# An antibody Fv against an RNA-binding S4 domain

The starting design is an antibody Fv with this sequence: VH: QVQLVQSGAEVKKPGASVKVSCKASGYTFTSLIMHWVRQAPGQGLEWIGEFWILFGRQNYNEKFKSKATMTVDTSTNTAYMELSSLRSEDTAVYYCASNENIDWWMYFDYWGQGTLVTVSS VL: DIQMTQSPSSLSASVGDRVTITCSASSSLSGKYWYQQKPGKAPKLLIYDTSKLQSGVPSRFSGSGSGTDYTFTISSLQPEDIATYYCQQFYGIMVTFGQGTKVEIK

Its target, an RNA-binding S4 domain-containing protein, reads: MAHPDGAASDVPIRDASIRLGQFLKLAGLIDSGADAKSVISDGLVRVNGDVETRRGRQLRGGDVVVFDGRGARVTAG

Backbone model:
């Protein structure tokens, strides 16, 4: 079941890892133009269930990110 | 088609404990995020907490941190919530709820039928 | 400290009427989720992410809003729509529900 709005549940990355701030944008979990730094530092983002406040948190295949009720999983490309 | 089937109604005295079960089927259990929600008679919905089964991570509403303990048993695909030191104001219907995890969105698509816990003095 | 206020607490309307329920939060960065609950039943998701209709939900149901103020609308009330409606939001780890709006037919 895919969401009609283009947000992907499994989002492949090119490299072995990606920074959390970059992934929020890549996965469409945050609107383009929105400030990923502030939502992360304000504690509004979870990685694998835990609040993550570091924009540079490295994510790898299998990691799950949730923001504002929207979620995506990192997959290898 | 996730199905959530809960244990039957319980009647308890103040000070006792109760453990509510929620058996999941129709989807990979470890991929679920299991939520617990309660509703006192004639009242609205209150979120108790969530269990990210794949990662073994739990988050609680601060109001329920000392009241509720969530656990899972992956061998039986069953989530549990234990309520301790029961008081009459804990009388409520307790629901488990979850979503399909292929999109990982946090909405409550699937609900158990509810478990009435009555605490009578 | 996130507070949600859902209005009205109850309403009575005729079949065919437009029904509007509002949900306001003291602080919000997220969209709203709307649930229908009939007596003796678990809640049912109708609207997710403010305005997106869940599969199988009739098109007479809709949602809108931004910031702290959100609206749920039934464009033409039907007898089967008698229920209590709840808004819900996320903020960090917290899930918060509005207090509910009971909808009845005159």
């Amino acid at each position: 079941m895919a969401h009609p709005d283009g947000a992907a549940s499994d989002v492949p990355i090119r490299d072995a890892s990606i920074r959390l701030g970059q992934f929020l944008k890549l996965a469409g979990l945050i609107d383009s133009g929105a400030d990923a730094k502030s939502v992360i530092s304000d504690g509004l983002v979870r990685v694998n269930g835990d609040v993550e406040t570091r924009r540079g948190r490295q994510l790898r295949g299998g990691d799950v990110v949730v923001f504002d009720g929207r979620g995506a999983r990192v997959t290898a490309g | 088609q996730v199905q959530l089937v809960q244990s039957g109604a319980e009647v308890k005295k103040p000070g006792a404990s109760v453990k509510v079960s929620c058996k999941a089927s129709g989807y990979t259990f470890t991929s679920l995020i299991m939520h617990w929600v309660r509703q006192a008679p004639g009242q609205g919905l209150e979120w108790i907490g969530e269990f990210w089964i794949l990662f073994g991570r739990q988050n609680y509403n601060e109001k329920f941190k000392s009241k509720a303990t969530m656990t899972v048993d992956t061998s039986t695909n069953t989530a549990y919530m234990e309520l301790s030191s029961l008081r009459s104001e804990d009388t409520a219907v307790y629901y488990c709820a979850s979503n399909e995890n292929i999109d990982w969105w946090m909405y409550f698509d699937y609900w158990g039928q509810g478990t009435l816990v009555t605490v009578s003095s | 400290d996130i507070q949600m206020t859902q209005s009205p607490s109850s309403l009575s309307a005729s079949v065919g009427d437009r029904v509007t329920i509002t949900c306001s939060a003291s602080s919000s960065l997220s969209g709203k989720y709307w649930y229908q609950q009939k007596p003796g039943k678990a809640p049912k998701l109708l609207i997710y992410d403010t305005s997106k209709l869940q599969s199988g939900v009739p098109s007479r149901f809709s949602g809108s809003g931004s910031g702290t103020d959100y609206t749920f609308t039934i464009s033409s009330l039907q007898p089967e729509d008698i229920a209590t409606y709840y808004c819900q939001q996320f903020y960090g780890i917290m899930v918060t529900f509005g207090q509910g709006t009971k909808v009845e037919i005159k």

Numbering runs sequentially along each chain. Antibody residues are marked heavy or light, and all others belong to the target. Every structure and binding outcome here is computed, not measured.

In CDR-H2, heavy Trp52 and Phe55 rest against target Asn48 and Val64, flanked by salt bridges from heavy Glu50 to Arg46 and heavy Arg57 to Asp50. CDR-H3 spans the target's N-terminal loop and its Gly69–Gly71 turn. The light chain meets Leu44, Asp68 and Arg70. Each design is built on and compared with the best so far, called the parent.

## CDR-H3 and CDR-L1

What comes of changing heavy asparagine 99 to glutamine, heavy isoleucine 102 to arginine and light serine 30 to tyrosine?

Result: Predicted binding is improved, and this design becomes the parent. Light Tyr30 trades a hydrogen bond to Asp68 for packing against Ala34 and Phe67, a nonpolar patch that plausibly suits a ring. Heavy Arg102 only grazes Ser9, and heavy Gln99 has no steady contact. No single substitution can be credited.

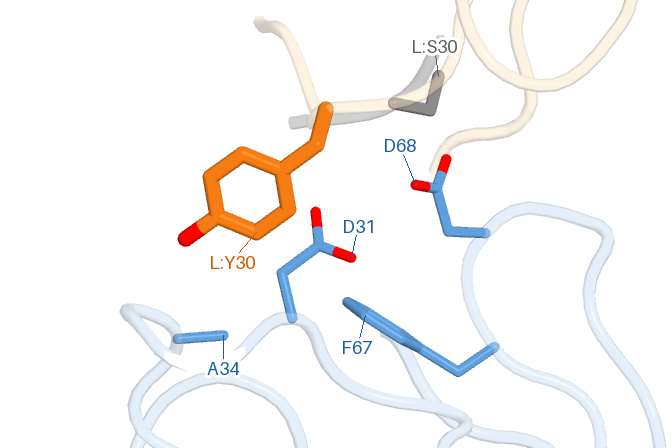
Light serine 30 (gray) to tyrosine (orange), with target Ala34, Phe67 and Asp68 in blue. Only one of the repeated predictions is pictured each time, with dashes for its possible hydrogen bonds; the discussion ignores those that don't recur across predictions.

How do heavy tryptophans 104 and 105 to phenylalanine fare with light leucine 29 to glutamine?

Result: The design underperforms in silico. The pose shifts: heavy Phe104 leaves Val64 for Ser9 and Val11, and heavy Phe105 loses the hydrogen bond to Gly71. Light Gln29 gives up Leu44 and Phe67, so reduced nonpolar packing may contribute.

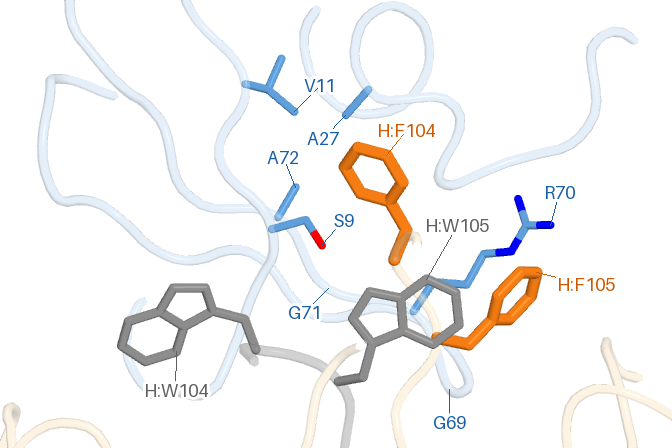
Heavy tryptophans 104 and 105 to phenylalanine near target Ser9, Val11 and Arg70, with the old binder laid onto the new pose.

What about heavy arginine 102 to tyrosine, heavy tyrosine 107 to glutamate and light glycine 31 to isoleucine?

Result: Predicted binding is reduced. Heavy Tyr102 reaches Arg73, heavy Glu107 hydrogen-bonds to His3 instead of packing on it, and light Ile31 adds Arg70. Heavy Trp104 moves off Val64, but the contacts offer no clear explanation.

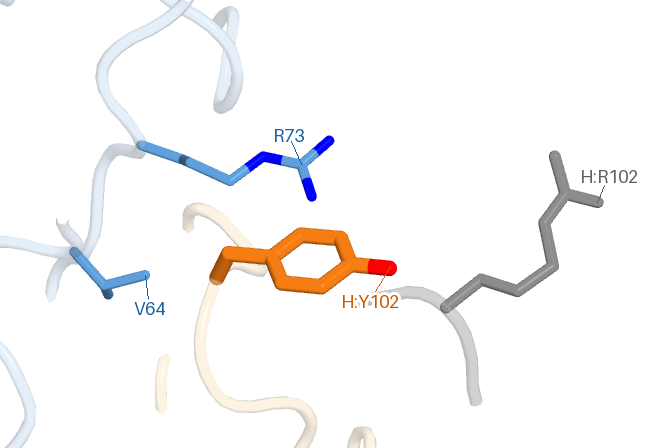
Heavy arginine 102 to tyrosine near target Val64 and Arg73, with the old binder laid onto the new pose.

What follows from heavy arginine 57 to glutamine, light tyrosine 30 and glycine 31 to arginine, and light glycine 92 to alanine?

Result: Predicted binding is essentially unchanged, and the parent stays. The Asp50 salt bridge and the packing of light Tyr30 disappear. Light Arg31 pairs with Asp68, though close to the positive Arg70, and light Ala92 touches Leu44. Gains and losses may cancel.

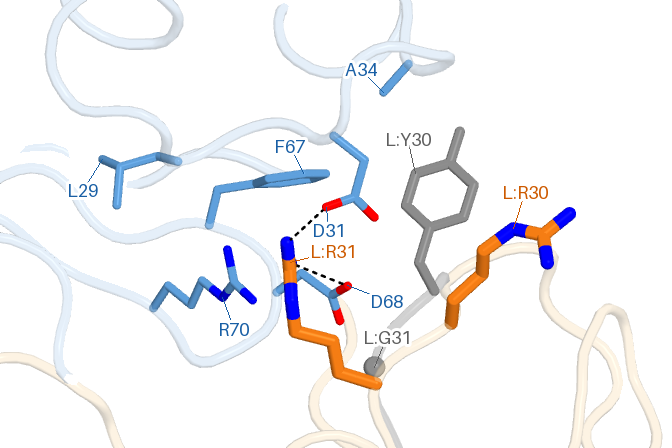
Light tyrosine 30 and glycine 31 to arginine, with target Phe67, Asp68 and Arg70.

## CDR-H2 and the light-chain loops

How does the Fv respond to heavy phenylalanine 55 to leucine, light glycine 31 to glutamate and light tyrosine 48 to lysine?

Result: The set is predicted to weaken binding sharply. No reliable pose emerges. In the parent, heavy Phe55 covers Asn48 and Val64, light Tyr48 touches Pro4, and light Gly31 bonds through its backbone to Asp68, which could repel a glutamate.

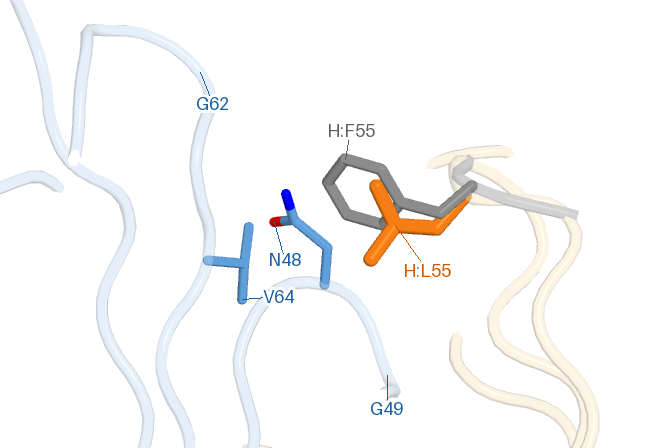
Heavy phenylalanine 55 to leucine near target Asn48 and Val64, with the variant laid onto the parent's pose.

And heavy phenylalanine 55 to leucine with light leucine 29 to valine and light glutamine 54 to glutamate?

Result: Predicted binding is greatly reduced, again without a trustworthy pose. The parent's light Leu29 lies against Leu44 and Phe67, and its light Gln54 against Met1. Heavy Leu55 is common to both designs, suggesting that the flat ring matters.

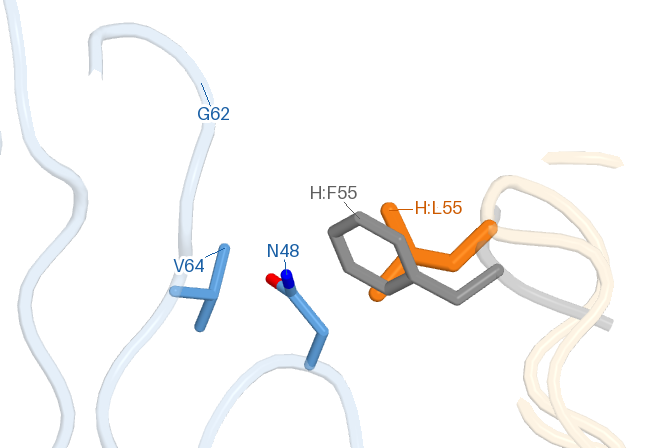
Heavy phenylalanine 55 to leucine, with target Asn48, Gly62 and Val64.

What do light leucine 29 to isoleucine and light tyrosines 33 and 48 to aspartate do?

Result: They are predicted to weaken binding. Light Ile29 loses Leu44 and Phe67. The tyrosines lay near Asp68 and Pro4, whereas neither aspartate holds a contact, perhaps being too short and poorly suited to acidic neighbours.

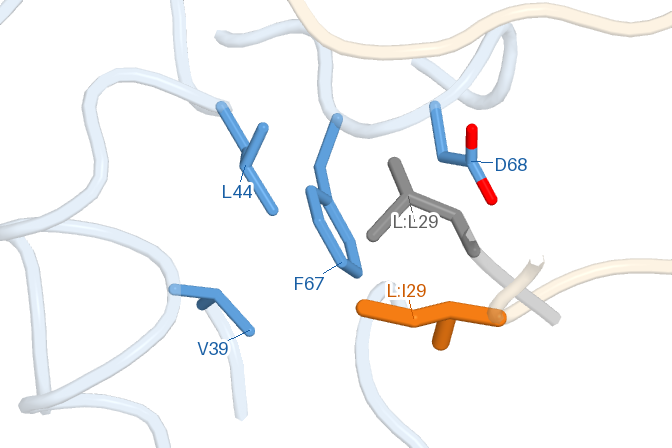
Light leucine 29 to isoleucine, with target Leu44, Phe67 and Asp68.

Where do heavy tryptophan 52 to serine, light glycine 31 to histidine and light glycine 92 to leucine lead?

Result: The design underperforms badly in silico. Its placement is too uncertain to read contacts. Serine probably cannot replace an indole spanning Asn48, Gly49, Val64 and Val66, and the larger light residues might crowd Asp68 and Leu44.

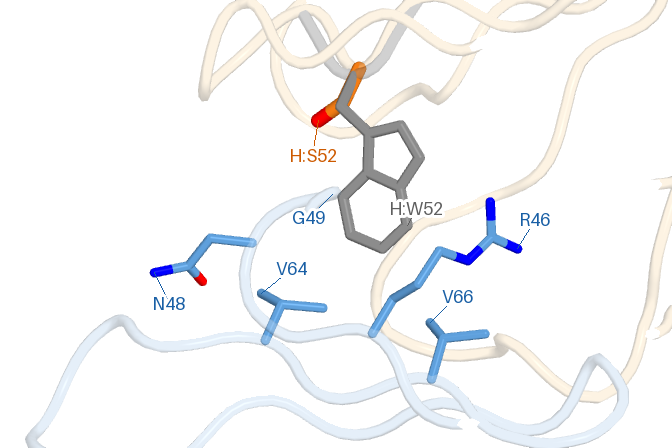
Heavy tryptophan 52 to serine near target Asn48, Val64 and Val66, with the variant laid onto the parent's pose.

## The heavy loops along the target's strands

What happens with heavy leucine 54 to glutamate, arginine 57 to lysine, aspartate 103 to tyrosine and tryptophan 104 to phenylalanine?

Result: This design outperforms the parent in silico and replaces it. Heavy Glu54 forms a salt bridge to Arg73 where leucine had no steady contact, and heavy Lys57 keeps the bridge to Asp50. Heavy Tyr103 packs against His3 and Gly6. Heavy Phe104 leaves Val64 for Ala7, Gly28, Leu29 and Arg70, bonding through its backbone to Ala7 and Gly71. Heavy Asn101 gains hydrogen bonds to Ser9 and Arg73. Since heavy Phe104 also appeared in a lower-ranked design, its value may depend on its neighbours.

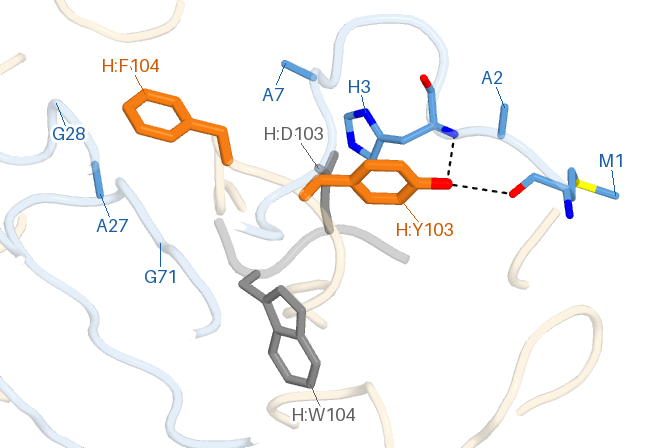
Heavy tryptophan 104 to phenylalanine and aspartate 103 to tyrosine near target His3, Ala7 and Gly28, with the old binder laid onto the new pose.

What is the effect of heavy glutamate 54 to tyrosine, heavy phenylalanine 55 to valine and light aspartate 49 to histidine?

Result: Predicted binding is strongly reduced. The pose moves, and packing replaces the salt bridges to Arg73 and Arg70. Heavy Val55 no longer reaches Val64, and CDR-H3 loses bonds to Ser9. Both arginines appear to favor acidic partners.

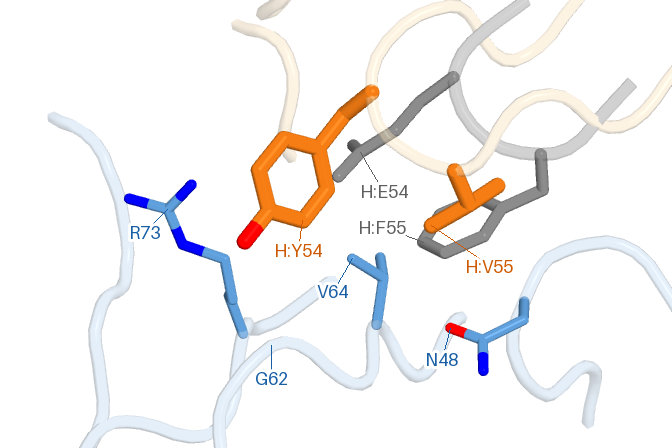
Heavy glutamate 54 to tyrosine and phenylalanine 55 to valine, with target Asn48, Val64 and Arg73.

How about heavy tryptophan 52 to tyrosine, heavy asparagine 101 to glutamate and light tyrosine 48 to valine?

Result: These are predicted to weaken binding severely. No dependable complex is modelled. Light Tyr48 only brushed Asp5, so suspicion falls on the broad packing of heavy Trp52 and the bonds from heavy Asn101 to Ser9 and Arg73.

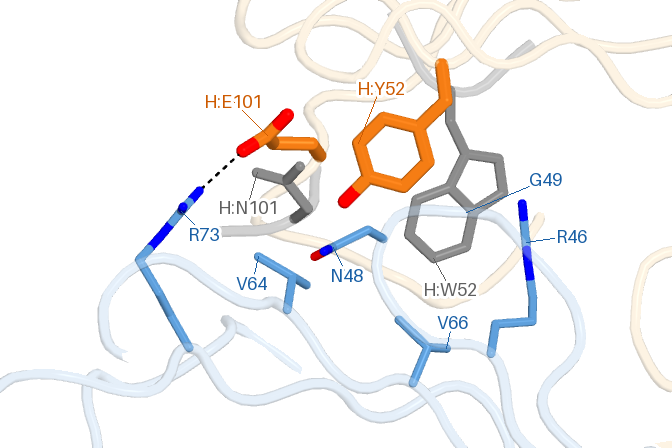
Heavy tryptophan 52 to tyrosine and asparagine 101 to glutamate, with target Arg46, Val64 and Arg73.

And heavy tryptophan 52 to tyrosine alongside heavy tyrosine 103 to histidine and light aspartate 49 to tryptophan?

Result: In silico, the design underperforms by a wide margin. Heavy Tyr52 hydrogen-bonds to Arg46 but uncovers Asn48 and Val64, suggesting one ring is too small. Heavy His103 exchanges His3 and Gly6 for a bond to Ser9, and light Trp49 forfeits the Arg70 salt bridge.

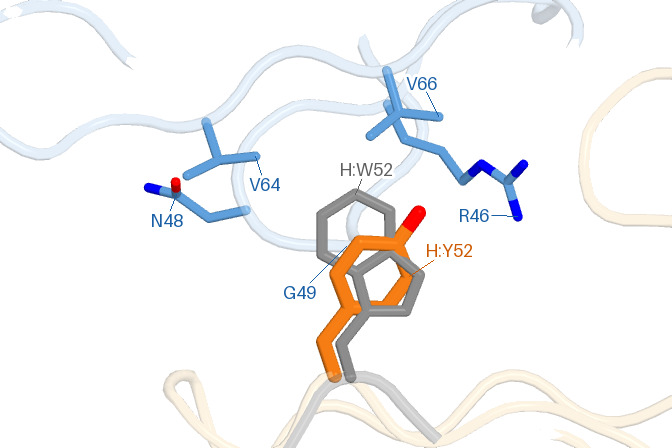
Heavy tryptophan 52 to tyrosine, with target Arg46, Asn48, Val64 and Val66.

What results from heavy tryptophan 52 to phenylalanine, phenylalanine 55 to glutamine and phenylalanine 104 to methionine, plus light tyrosine 48 to phenylalanine?

Result: Predicted binding is much reduced. Heavy Phe52 and Gln55 both lose Val64, and heavy Met104 retains only its backbone bond to Ala7. Light Phe48 still just skims Asp5. Lost aromatic surface is a likely cause.

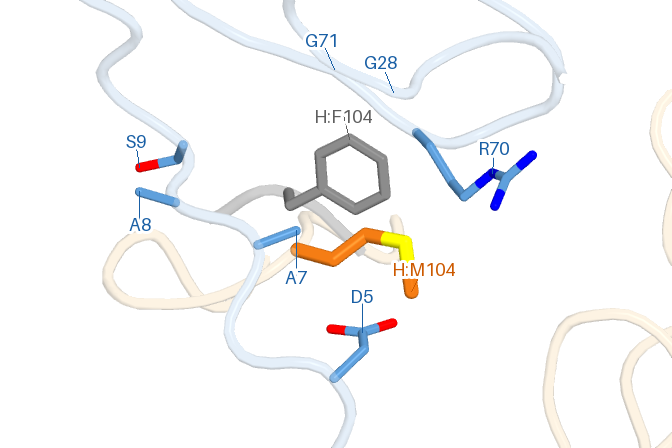
Heavy phenylalanine 104 to methionine, with target Ala7, Gly28, Arg70 and Gly71.

How do heavy glutamate 50 and phenylalanine 55 to tyrosine fare with light leucine 29 to tryptophan?

Result: The design falls far below the parent in silico. No convincing pose is found. Tyrosine cannot reproduce the salt bridge from heavy Glu50 to Arg46, and a hydroxyl at heavy 55 may fit poorly beside Val64. Light Leu29 has no steady contact in this parent.

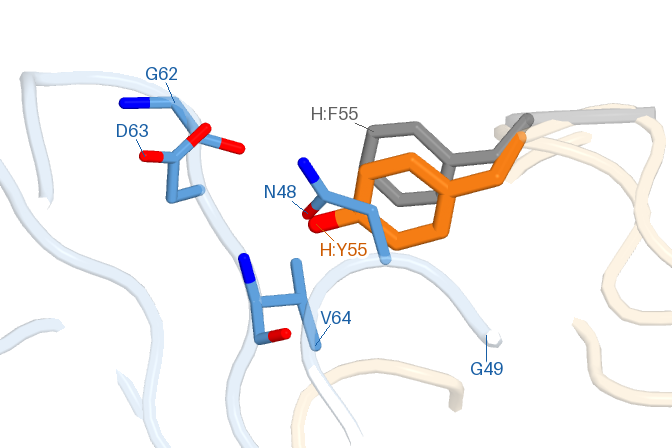
Heavy phenylalanine 55 to tyrosine near target Asn48 and Val64, with the variant laid onto the parent's pose.

## The Asp68 turn and the CDR-H3 contacts

What about heavy tyrosine 27 to lysine with light glycine 31 to valine, tyrosine 33 to aspartate and phenylalanine 90 to methionine?

Result: The combination is predicted to weaken binding. Light Val31 and Asp33 lose hydrogen bonds to Asp68, and light Met90 touches only Gly69. Although light Tyr30 gains a backbone bond to Asp68, the turn seems less well held. Heavy 27 stays out of contact.

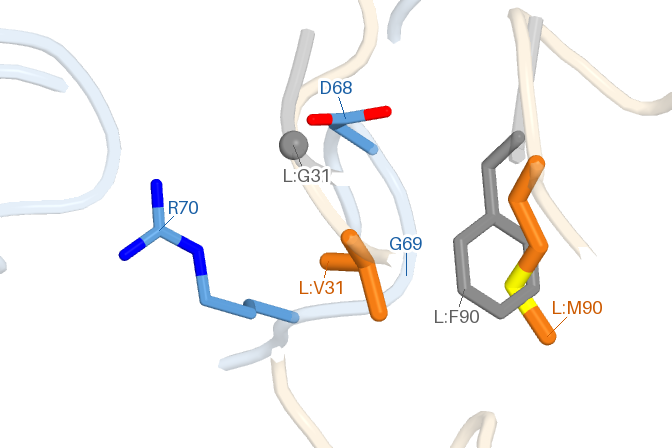
Light phenylalanine 90 to methionine and glycine 31 to valine, with target Asp68, Gly69 and Arg70.

What follows from heavy tyrosine 103 to glutamine, light leucine 29 to proline and light aspartate 49 to lysine?

Result: Predicted binding is reduced. Heavy Gln103 loses His3 and barely reaches Gly6 and Ala7. Light Lys49 drops the salt bridge to Arg70, which probably repels it. Light Pro29, like the leucine, makes no steady contact.

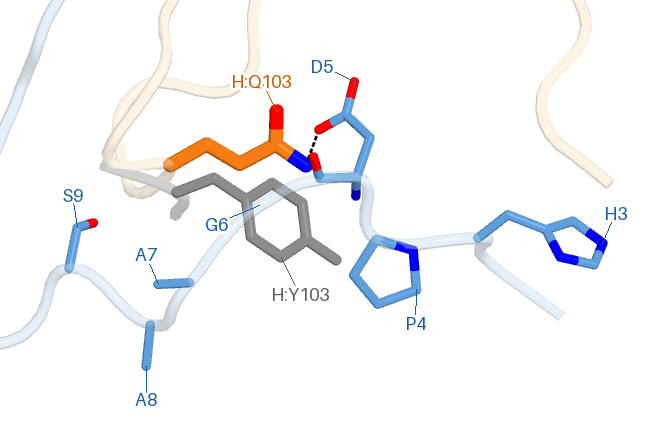
Heavy tyrosine 103 to glutamine, with target His3, Gly6 and Ala7.

What do heavy glutamate 100 to asparagine, heavy asparagine 101 to threonine and light isoleucine 93 to arginine bring?

Result: They are predicted to strengthen binding, giving a new parent. Heavy Thr101 keeps the bonds to Ser9 and Arg73 and adds Val64, plausibly through its methyl group. Heavy 100 remains out of contact, and light Arg93 packs against Arg46 as isoleucine did. Heavy Tyr107 and light Tyr48 settle against Asp5. The individual contributions are unresolved.

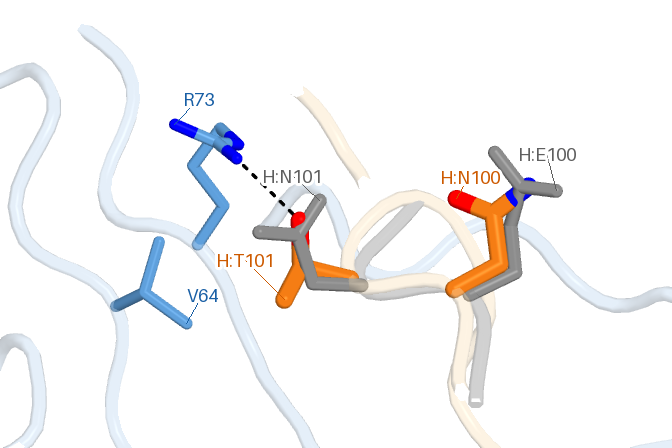
Heavy asparagine 101 to threonine and glutamate 100 to asparagine, with target Val64 and Arg73.

How does the Fv respond to heavy asparagine 59 to lysine, heavy threonine 101 to aspartate and light tyrosine 91 to glutamine?

Result: It underperforms markedly in silico. Heavy Asp101 forms a salt bridge with Arg73 but loses Ser9 and Val64. Heavy Lys59 gives up the hydrogen bond to Gly49, and light Gln91 leaves Leu44. One new charge pair apparently cannot offset these losses.

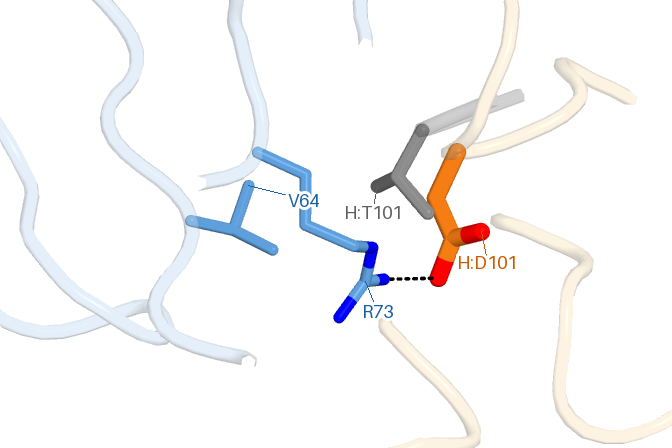
Heavy threonine 101 to aspartate, with target Val64 and Arg73.

## What the target wants

The best design carries heavy Glu54, Lys57, Gln99, Asn100, Thr101, Arg102, Tyr103 and Phe104, with light Tyr30 and Arg93. It far outperforms the start in silico, and its interface is confidently predicted.

Its sequence is: VH: QVQLVQSGAEVKKPGASVKVSCKASGYTFTSLIMHWVRQAPGQGLEWIGEFWIEFGKQNYNEKFKSKATMTVDTSTNTAYMELSSLRSEDTAVYYCASQNTRYFWMYFDYWGQGTLVTVSS VL: DIQMTQSPSSLSASVGDRVTITCSASSSLYGKYWYQQKPGKAPKLLIYDTSKLQSGVPSRFSGSGSGTDYTFTISSLQPEDIATYYCQQFYGRMVTFGQGTKVEIK

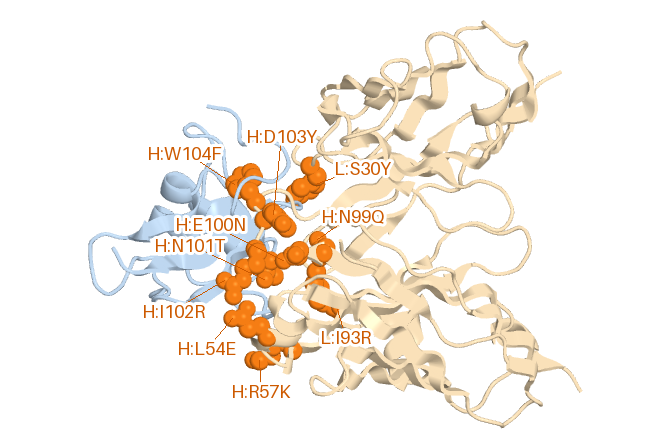
The final complex, with the target pale blue, the binder pale orange and side chains that differ from the start as orange spheres.

Because substitutions came in groups, preferences at single positions are inferences. The predictions most consistently favor heavy Trp52 and Phe55 over the Asn48–Val64 surface. Every design replacing either ranks far lower, even with another aromatic.

Around that core, they favor complementary charges: heavy Glu50 for Arg46, heavy Glu54 for Arg73, light Asp49 for Arg70 and, less strictly, a basic heavy 57 for Asp50. CDR-H3 does best with a small, neutral hydrogen-bonding residue at heavy 101 and aromatics at heavy 103–105 against the N-terminal loop and Arg70. Light Tyr30, Tyr33, Phe90 and Tyr91 supply rings around Leu44 and the Asp68 turn.

The predictions argue against uncovering Val64, placing acids at heavy 101 or light 33, removing the acid opposite Arg70, and giving up the CDR-H3 backbone bonds to Ala7 and Ser9.